# Designing a minibinder against shikimate kinase

The target is shikimate kinase from Microbacteriaceae: MAIPLAVFIGPPASGKSKVAKRVAAELNVPRLDTDKLVVAQYGPISDIFDQQGEAVFRGYERDAVKNALQEEAIVSLGGGAVLNTDTQNELRRVPVVLLTVSEEAVAERIADPKRPLLRDGISAWKQLVSERMPIYQALAWLTLDTSTGDLEAVAHRVTDWIRSGYPRESSL

The starting binder is: MSKETKEEFLREFKEILLELWAKAPDPAQREILEWAFDALEDFSEDDPDDDFKEMFEEFARIVENFGFPDLAAILLSFFRSLQ

Modelled complex:
């Protein structure tokens, strides 16, 4: 039974999908995105929510994650997938990379002074991150920050970490 | 569609999705909007027009299912730019 070379977790706007894609390309292995797997197997996510409801979507999401964690690949977890307790238990057994990003960097990347409600979005983002961070930190083997925006450098560091046999995190 | 135009759409879509996500009235809408935001992060201005079209047709389904007038307006602008 295969396991992932790495699993990426982190808040929205952390760049986890882009970094995962670059790492997979550098290692010449598949990249599996759990949201895309749900769409491929079960259909458009918006239709699932509208026609079958959230509980059914969460079951499909859980199934997609379980299958992805049995593959020799780079995996990125979508949305709130990390909140499922069975998923957390499985993640403890595989290499997990947490990507973090500062509130200021998120605001800079998407700031538009013509959209005054953006402050509410940044506040909600900060609240979401605060609620999820204890879970992220408990699972992560490696934590890297993407606030500078140099996602190529972050991907290279993850690739080196994998190729070196997952050395103990020294970037803390 | 030009690279600069794609960059502008990606930026505007991310802003709208984050704002809608913050205001989402229930967990189902919040999850769909977070999914849409993550899907956009996988895209760049270098991706071909057909891939952009496919992604934004999915966003049109989100609008059909949940409304989101600001998202609908930018989708209309995007599809007009393809023609």

All structures and effects on binding here are a model's predictions, plausible guesses rather than measurements.

## The second helix and the target's Pro12 loop

The first step changes the binder's glutamate 34 to aspartate, phenylalanine 37 to valine, aspartate 42 to serine and asparagine 65 to leucine. Glu34 forms a salt bridge with target Arg132, Phe37 covers target Pro12 and Ala13, Asp42 pairs with target Arg31 and Lys36, and Asn65 hydrogen-bonds to target Ser46 and Asp47. By the model, binding becomes less likely. No reliable complex emerges, perhaps because several polar contacts are disturbed together.

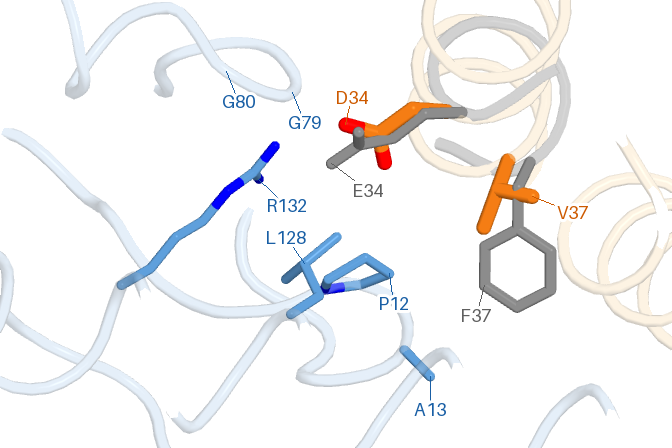
Glutamate 34 to aspartate and phenylalanine 37 to valine near target Pro12, Ala13 and Arg132, with old side chains gray, new ones orange and target residues blue. The close-ups each come from a single predicted structure, whose polar contacts are dashed; some don't hold up in repeat predictions, and the text doesn't count them.

Again from the starting design, lysine 14 goes to proline, glutamate 34 to glutamine and asparagine 65 to tyrosine. Lys14 only grazes target Ile110, while the other two make the polar contacts just described. These replacements are expected to hurt. The binder's placement becomes uncertain: proline may distort the first helix, and glutamine lacks the charge to pair with target Arg132.

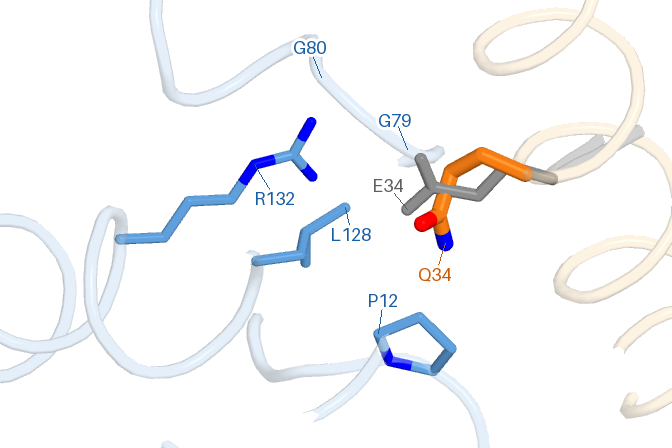
Glutamate 34 to glutamine beside target Pro12, Gly79 and Arg132.

## The first helix and the target's Ile110 to Trp125 stretch

Next come glutamate 15 to asparagine, glutamate 19 to phenylalanine, alanine 22 to tyrosine and phenylalanine 37 to tyrosine. Glu15 pairs with target Arg115 but lies near the like-charged target Asp112. Glu19 skims target Leu117 and Leu118, Ala22 rests on target Gly121, and Phe37 on target Pro12. The model finds this variant less likely to bind. It cannot place it confidently; the added rings may crowd the interface.

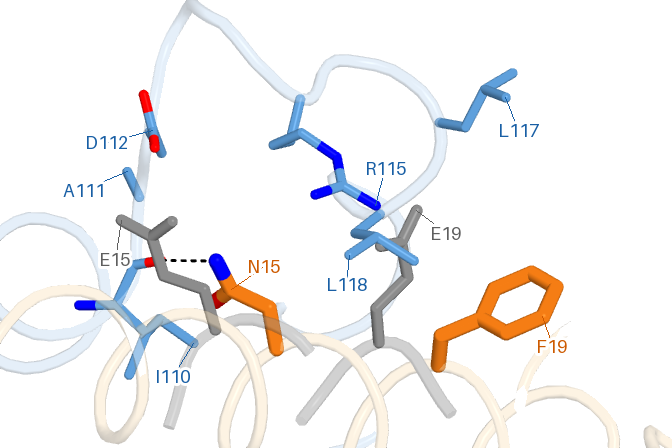
Glutamate 15 to asparagine and glutamate 19 to phenylalanine near target Asp112, Arg115 and Leu118.

The following step takes glutamate 15 to isoleucine, leucine 18 to tyrosine and aspartate 46 to glycine. Glu15 sits between target Asp112 and Arg115, Leu18 touches target Ile110, Gly121 and Trp125, and Asp46 has no lasting contact. Binding is far more likely, by the model, and this design becomes the parent for further steps. Ile15 meets target Ile110, Arg115 and Leu118, while Tyr18 reaches target Val106, Leu118, Gly121, Ile122 and Trp125. Filling this largely nonpolar patch and easing charge repulsion probably explain the gain, although Gly46 could contribute through loop flexibility.

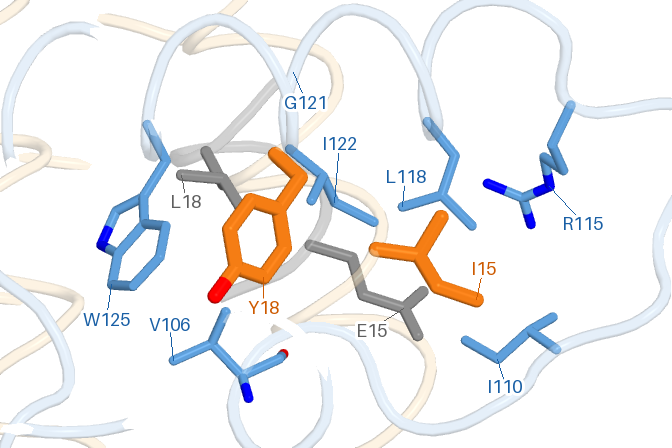
Leucine 18 to tyrosine and glutamate 15 to isoleucine among target Val106, Ile110, Leu118 and Trp125.

## Charged residues across the interface

This step turns arginine 11 to isoleucine, glutamate 41 to lysine, glutamate 45 to aspartate and glutamate 54 to lysine. In the parent, Arg11 brushes target Ile110, Glu41 lies against target Lys18 and Leu151, Glu45 pairs with target Lys18 and Arg22, and Glu54 touches target Val39. The combination is expected to hurt badly. No dependable structure results, plausibly because Lys41 brings positive charge to an already basic site.

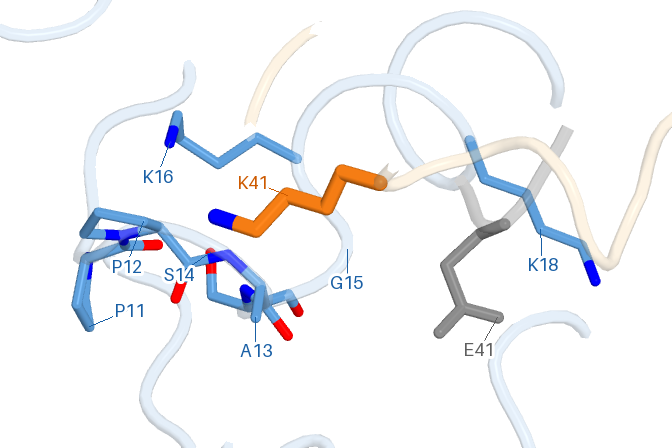
Glutamate 41 to lysine, laid onto the parent's pose, near target Gly15, Lys16 and Lys18.

Now isoleucine 15 returns to glutamate, alongside lysine 23 to glutamine, glutamate 54 to isoleucine and glutamate 58 to tryptophan. Ile15 occupies the nonpolar patch, Lys23 scarcely reaches target Leu117, Glu54 touches target Val39, and Glu58 hydrogen-bonds to target Ile45 and Ser46. The model rates binding much less likely. It finds no convincing arrangement, perhaps because Glu15 puts charge back in the patch and tryptophan cannot accept Glu58's hydrogen bonds.

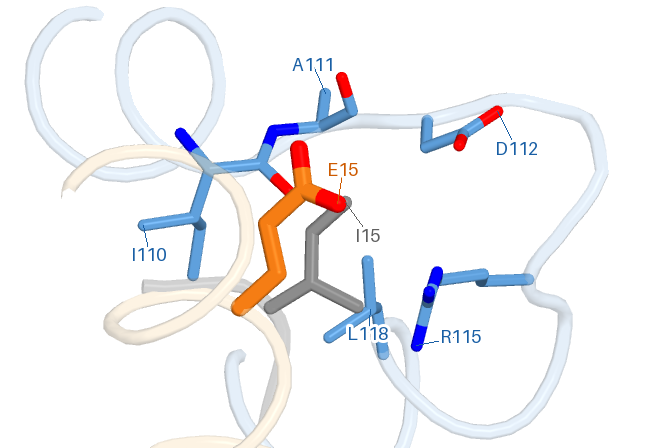
Isoleucine 15 to glutamate beside target Ile110, Asp112, Arg115 and Leu118.

## Around target Ser17 and Asp35

Here the replacements are tryptophan 21 to phenylalanine, alanine 22 to glycine, aspartate 38 to asparagine and alanine 60 to leucine. Trp21 lies on target Ala124, Trp125 and Leu128, Ala22 touches target Asp120, Asp38 pairs with target Lys16, and Ala60 has no steady partner. Together they are expected to help, giving a new parent. Phe21 keeps the same neighbors. Asn38 trades the salt bridge for contact with target Ser17, and Glu41 gains hydrogen bonds to the backbone of target Gly15 and Lys16. A neutral residue 38 may seat this helix better near target Asp35, though its effect is not isolated.

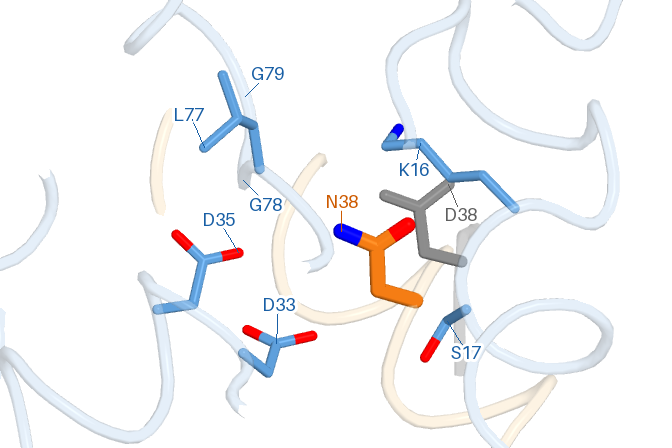
Aspartate 38 to asparagine among target Lys16, Ser17, Asp33 and Asp35.

Serine 2 to alanine, glutamate 19 to threonine and tryptophan 35 to tyrosine follow. Ser2 makes no regular contact, Glu19 pairs with target Arg115 and touches target Leu117 and Leu118, and Trp35 rests on target Asp35, Val39 and Ile45. Predicted binding is essentially unchanged, so the parent stays. Thr19 retains only target Leu117, while Tyr35 keeps the old ring's neighbors and adds target Lys36. Either ring seems to serve, and the lost salt bridge appears dispensable.

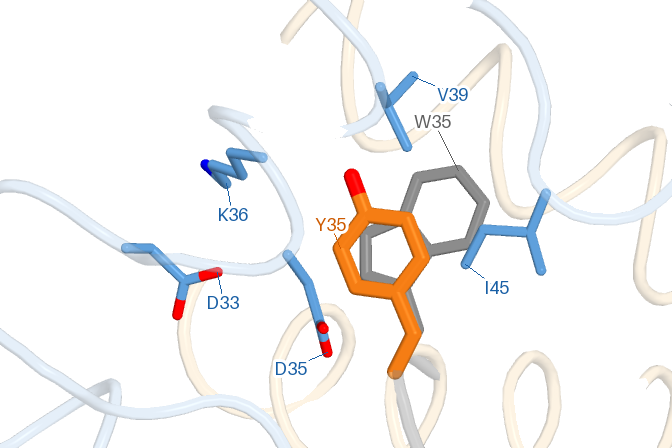
Tryptophan 35 to tyrosine against target Asp35, Lys36, Val39 and Ile45.

## The target's basic patch and its surroundings

Another step brings phenylalanine 37 to methionine, glutamate 45 to serine and arginine 61 to histidine. Phe37 covers target Pro12 and Ala13, Glu45 pairs with target Lys18 and Arg22, and Arg61 hydrogen-bonds to target Ser46. This variant is far less likely to bind, by the model. Met37 touches only target Pro12, His61 bonds to target Asp47, and Ser45 exchanges both salt bridges for a hydrogen bond to target Lys21. Losing negative charge beside this basic patch is a plausible cause.

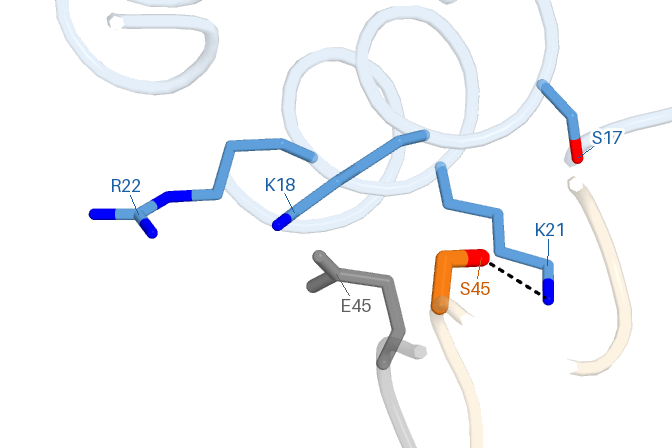
Glutamate 45 to serine near target Lys18, Lys21 and Arg22.

The next combines glutamate 19 to lysine, isoleucine 32 to alanine, glutamate 41 to isoleucine and glutamate 45 to serine. Glu19 pairs with target Arg115, Ile32 touches target Ile45, Glu41 hydrogen-bonds to the target backbone from Gly15 to Lys18, and Glu45 holds its salt bridges. The expected harm is large. The model settles on no trustworthy complex. Backbone amides in such a loop typically welcome an anion, which isoleucine cannot supply, and Lys19 may repel target Arg115.

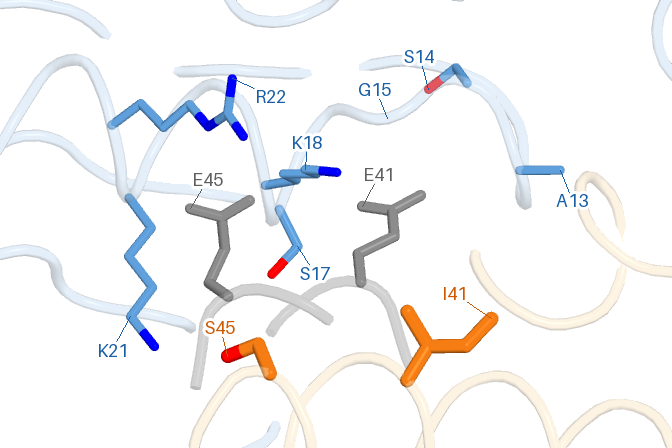
Glutamate 41 to isoleucine and glutamate 45 to serine, laid onto the parent's pose, near target Gly15, Ser17, Lys18 and Arg22.

Then come glutamate 19 to glutamine, aspartate 42 to asparagine and glutamate 54 to aspartate. Glu19 pairs with target Arg115, Asp42 bonds to target Ser17 and pairs with target Arg31 and Lys36, and Glu54 skims target Val39 and Pro44. By the model, the chance of binding falls. Gln19 touches only target Leu117, and Asp54 loses contact. Asn42 hydrogen-bonds to target Ser17 and Arg31 without salt bridges, and Glu41 loses part of its backbone grip. Since Thr19 was tolerated, the missing charge at 42 is the likelier cause.

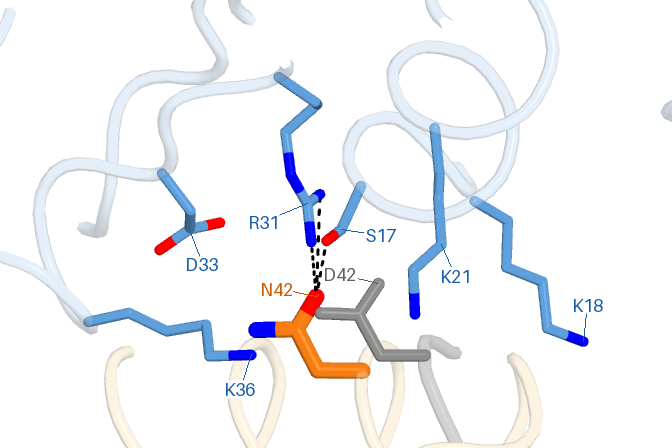
Aspartate 42 to asparagine among target Ser17, Arg31, Asp33 and Lys36.

## Along the second helix

This step changes glutamate 19 to aspartate, arginine 30 to tyrosine, glutamate 34 to aspartate and phenylalanine 37 to glutamine. Glu19 and Glu34 pair with target Arg115 and Arg132 respectively, Arg30 grazes target Leu128, and Phe37 covers target Pro12. Binding becomes much less likely in the model. No clear placement survives; aspartate may be too short to reach target Arg132, and glutamine too polar for target Pro12.

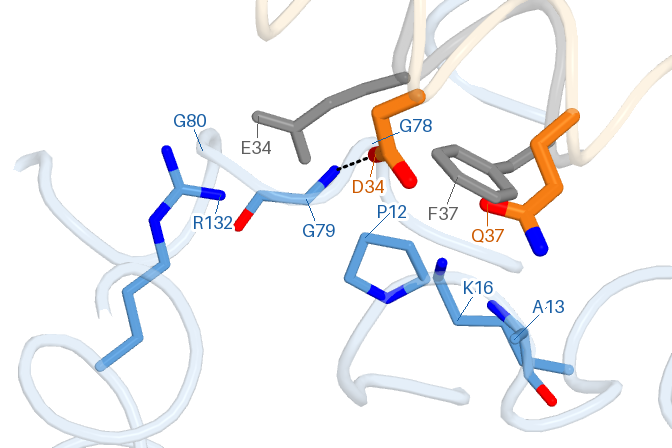
Glutamate 34 to aspartate and phenylalanine 37 to glutamine near target Pro12, Ala13 and Arg132.

Phenylalanine 37 to methionine now accompanies aspartate 42 to alanine and aspartate 51 to threonine. Phe37 sits on target Pro12 and Ala13, and both aspartates contact target Lys36. These are expected to hurt considerably. Met37 keeps only target Pro12, Ala42 hardly reaches the target, Thr51 loses contact, and Glu41 again sheds backbone hydrogen bonds. Removing two acids from the basic patch probably loosens the whole region.

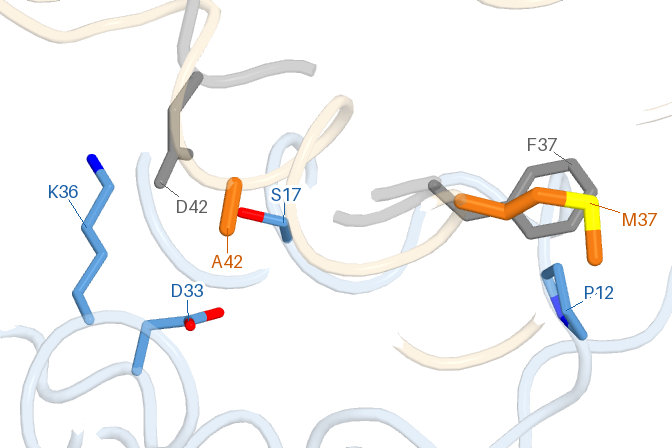
Aspartate 42 to alanine and phenylalanine 37 to methionine near target Pro12, Ser17 and Lys36, with the parent laid onto the new pose.

## The flanking helices

Another set takes glutamate 19 to threonine, phenylalanine 37 to methionine, arginine 61 to histidine and asparagine 65 to lysine. Glu19 pairs with target Arg115, Phe37 covers target Pro12 and Ala13, Arg61 bonds to target Ser46, and Asn65 no longer has a steady partner. The model finds binding more likely, and this becomes the parent. Thr19 touches target Leu117, and Met37 keeps both neighbors. His61 hydrogen-bonds to target Asp50, and Lys65 forms a salt bridge with it, a plausible source of the gain. Met37 and His61 also appeared with Ser45, which points toward that serine as the earlier problem.

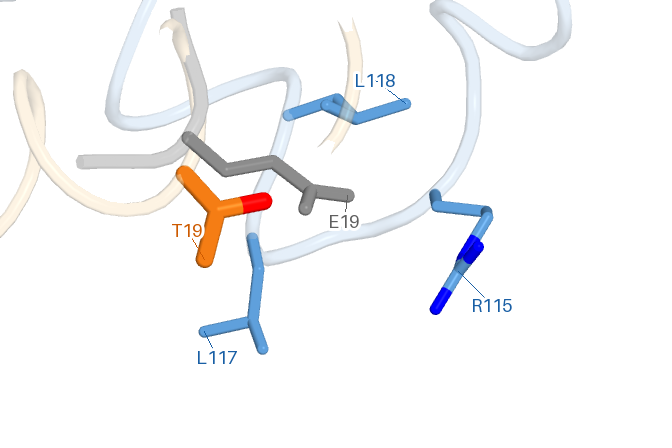
Glutamate 19 to threonine beside target Arg115, Leu117 and Leu118.

From this parent, arginine 11 goes to leucine, phenylalanine 21 to serine, arginine 30 to asparagine and glutamate 34 to aspartate. Arg11 touches target Ala111, Phe21 lies on target Ala124, Trp125 and Leu128, Arg30 is near the like-charged target Arg132, and Glu34 pairs with that arginine. The replacements are expected to hurt greatly. The complex becomes unreliable, probably because serine vacates a nonpolar surface while aspartate shortens the reach to target Arg132.

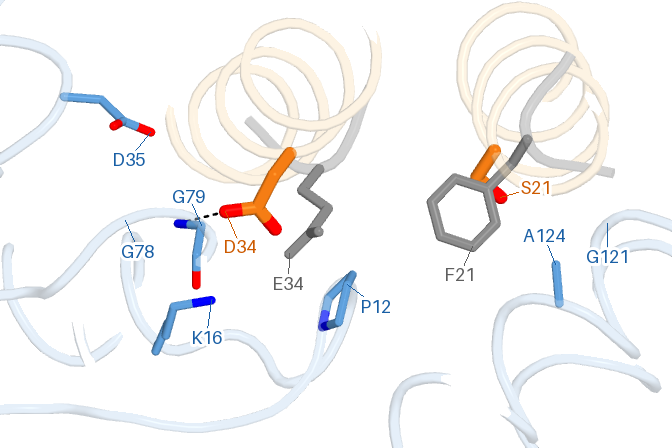
Glutamate 34 to aspartate and phenylalanine 21 to serine near target Pro12, Gly79, Gly121 and Ala124.

## What the target wants

The best design carries Ile15, Tyr18, Thr19, Phe21, Gly22, Met37, Asn38, Gly46, Leu60, His61 and Lys65. By the model, it is far more likely to bind than the start, and its interface is confidently placed.

Its sequence is: MSKETKEEFLREFKIILYTLFGKAPDPAQREILEWAMNALEDFSEGDPDDDFKEMFEEFLHIVEKFGFPDLAAILLSFFRSLQ

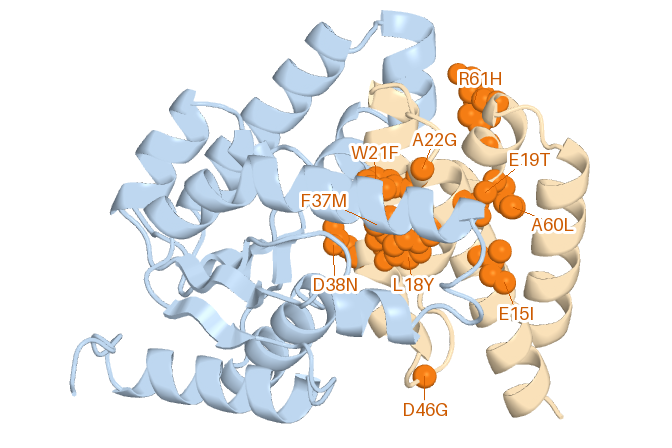
The final complex, with the target pale blue, the binder pale orange and side chains that differ from the start as orange spheres.

The predictions favor a nonpolar face on the binder's first helix, with isoleucine at 15 and aromatic rings at 18 and 21, against the target surface from Val106 to Leu128. On the second helix, they favor glutamate at 34 for target Arg132, a ring at 35 for target Val39 and Ile45, a sizeable nonpolar residue at 37 over target Pro12, and neutral asparagine at 38. Acids at binder positions 41, 42, 45 and 51 suit the basic patch that includes target Lys18, Lys21, Arg31 and Lys36. On the third helix, Glu58 hydrogen-bonds to target Ser46, while His61 and Lys65 complement target Asp50.

The predictions argue against shortening or neutralizing Glu34, stripping acids from the basic patch, or putting charged or small polar residues at 15 and 21. Because every step combines replacements, each single-position preference remains an inference.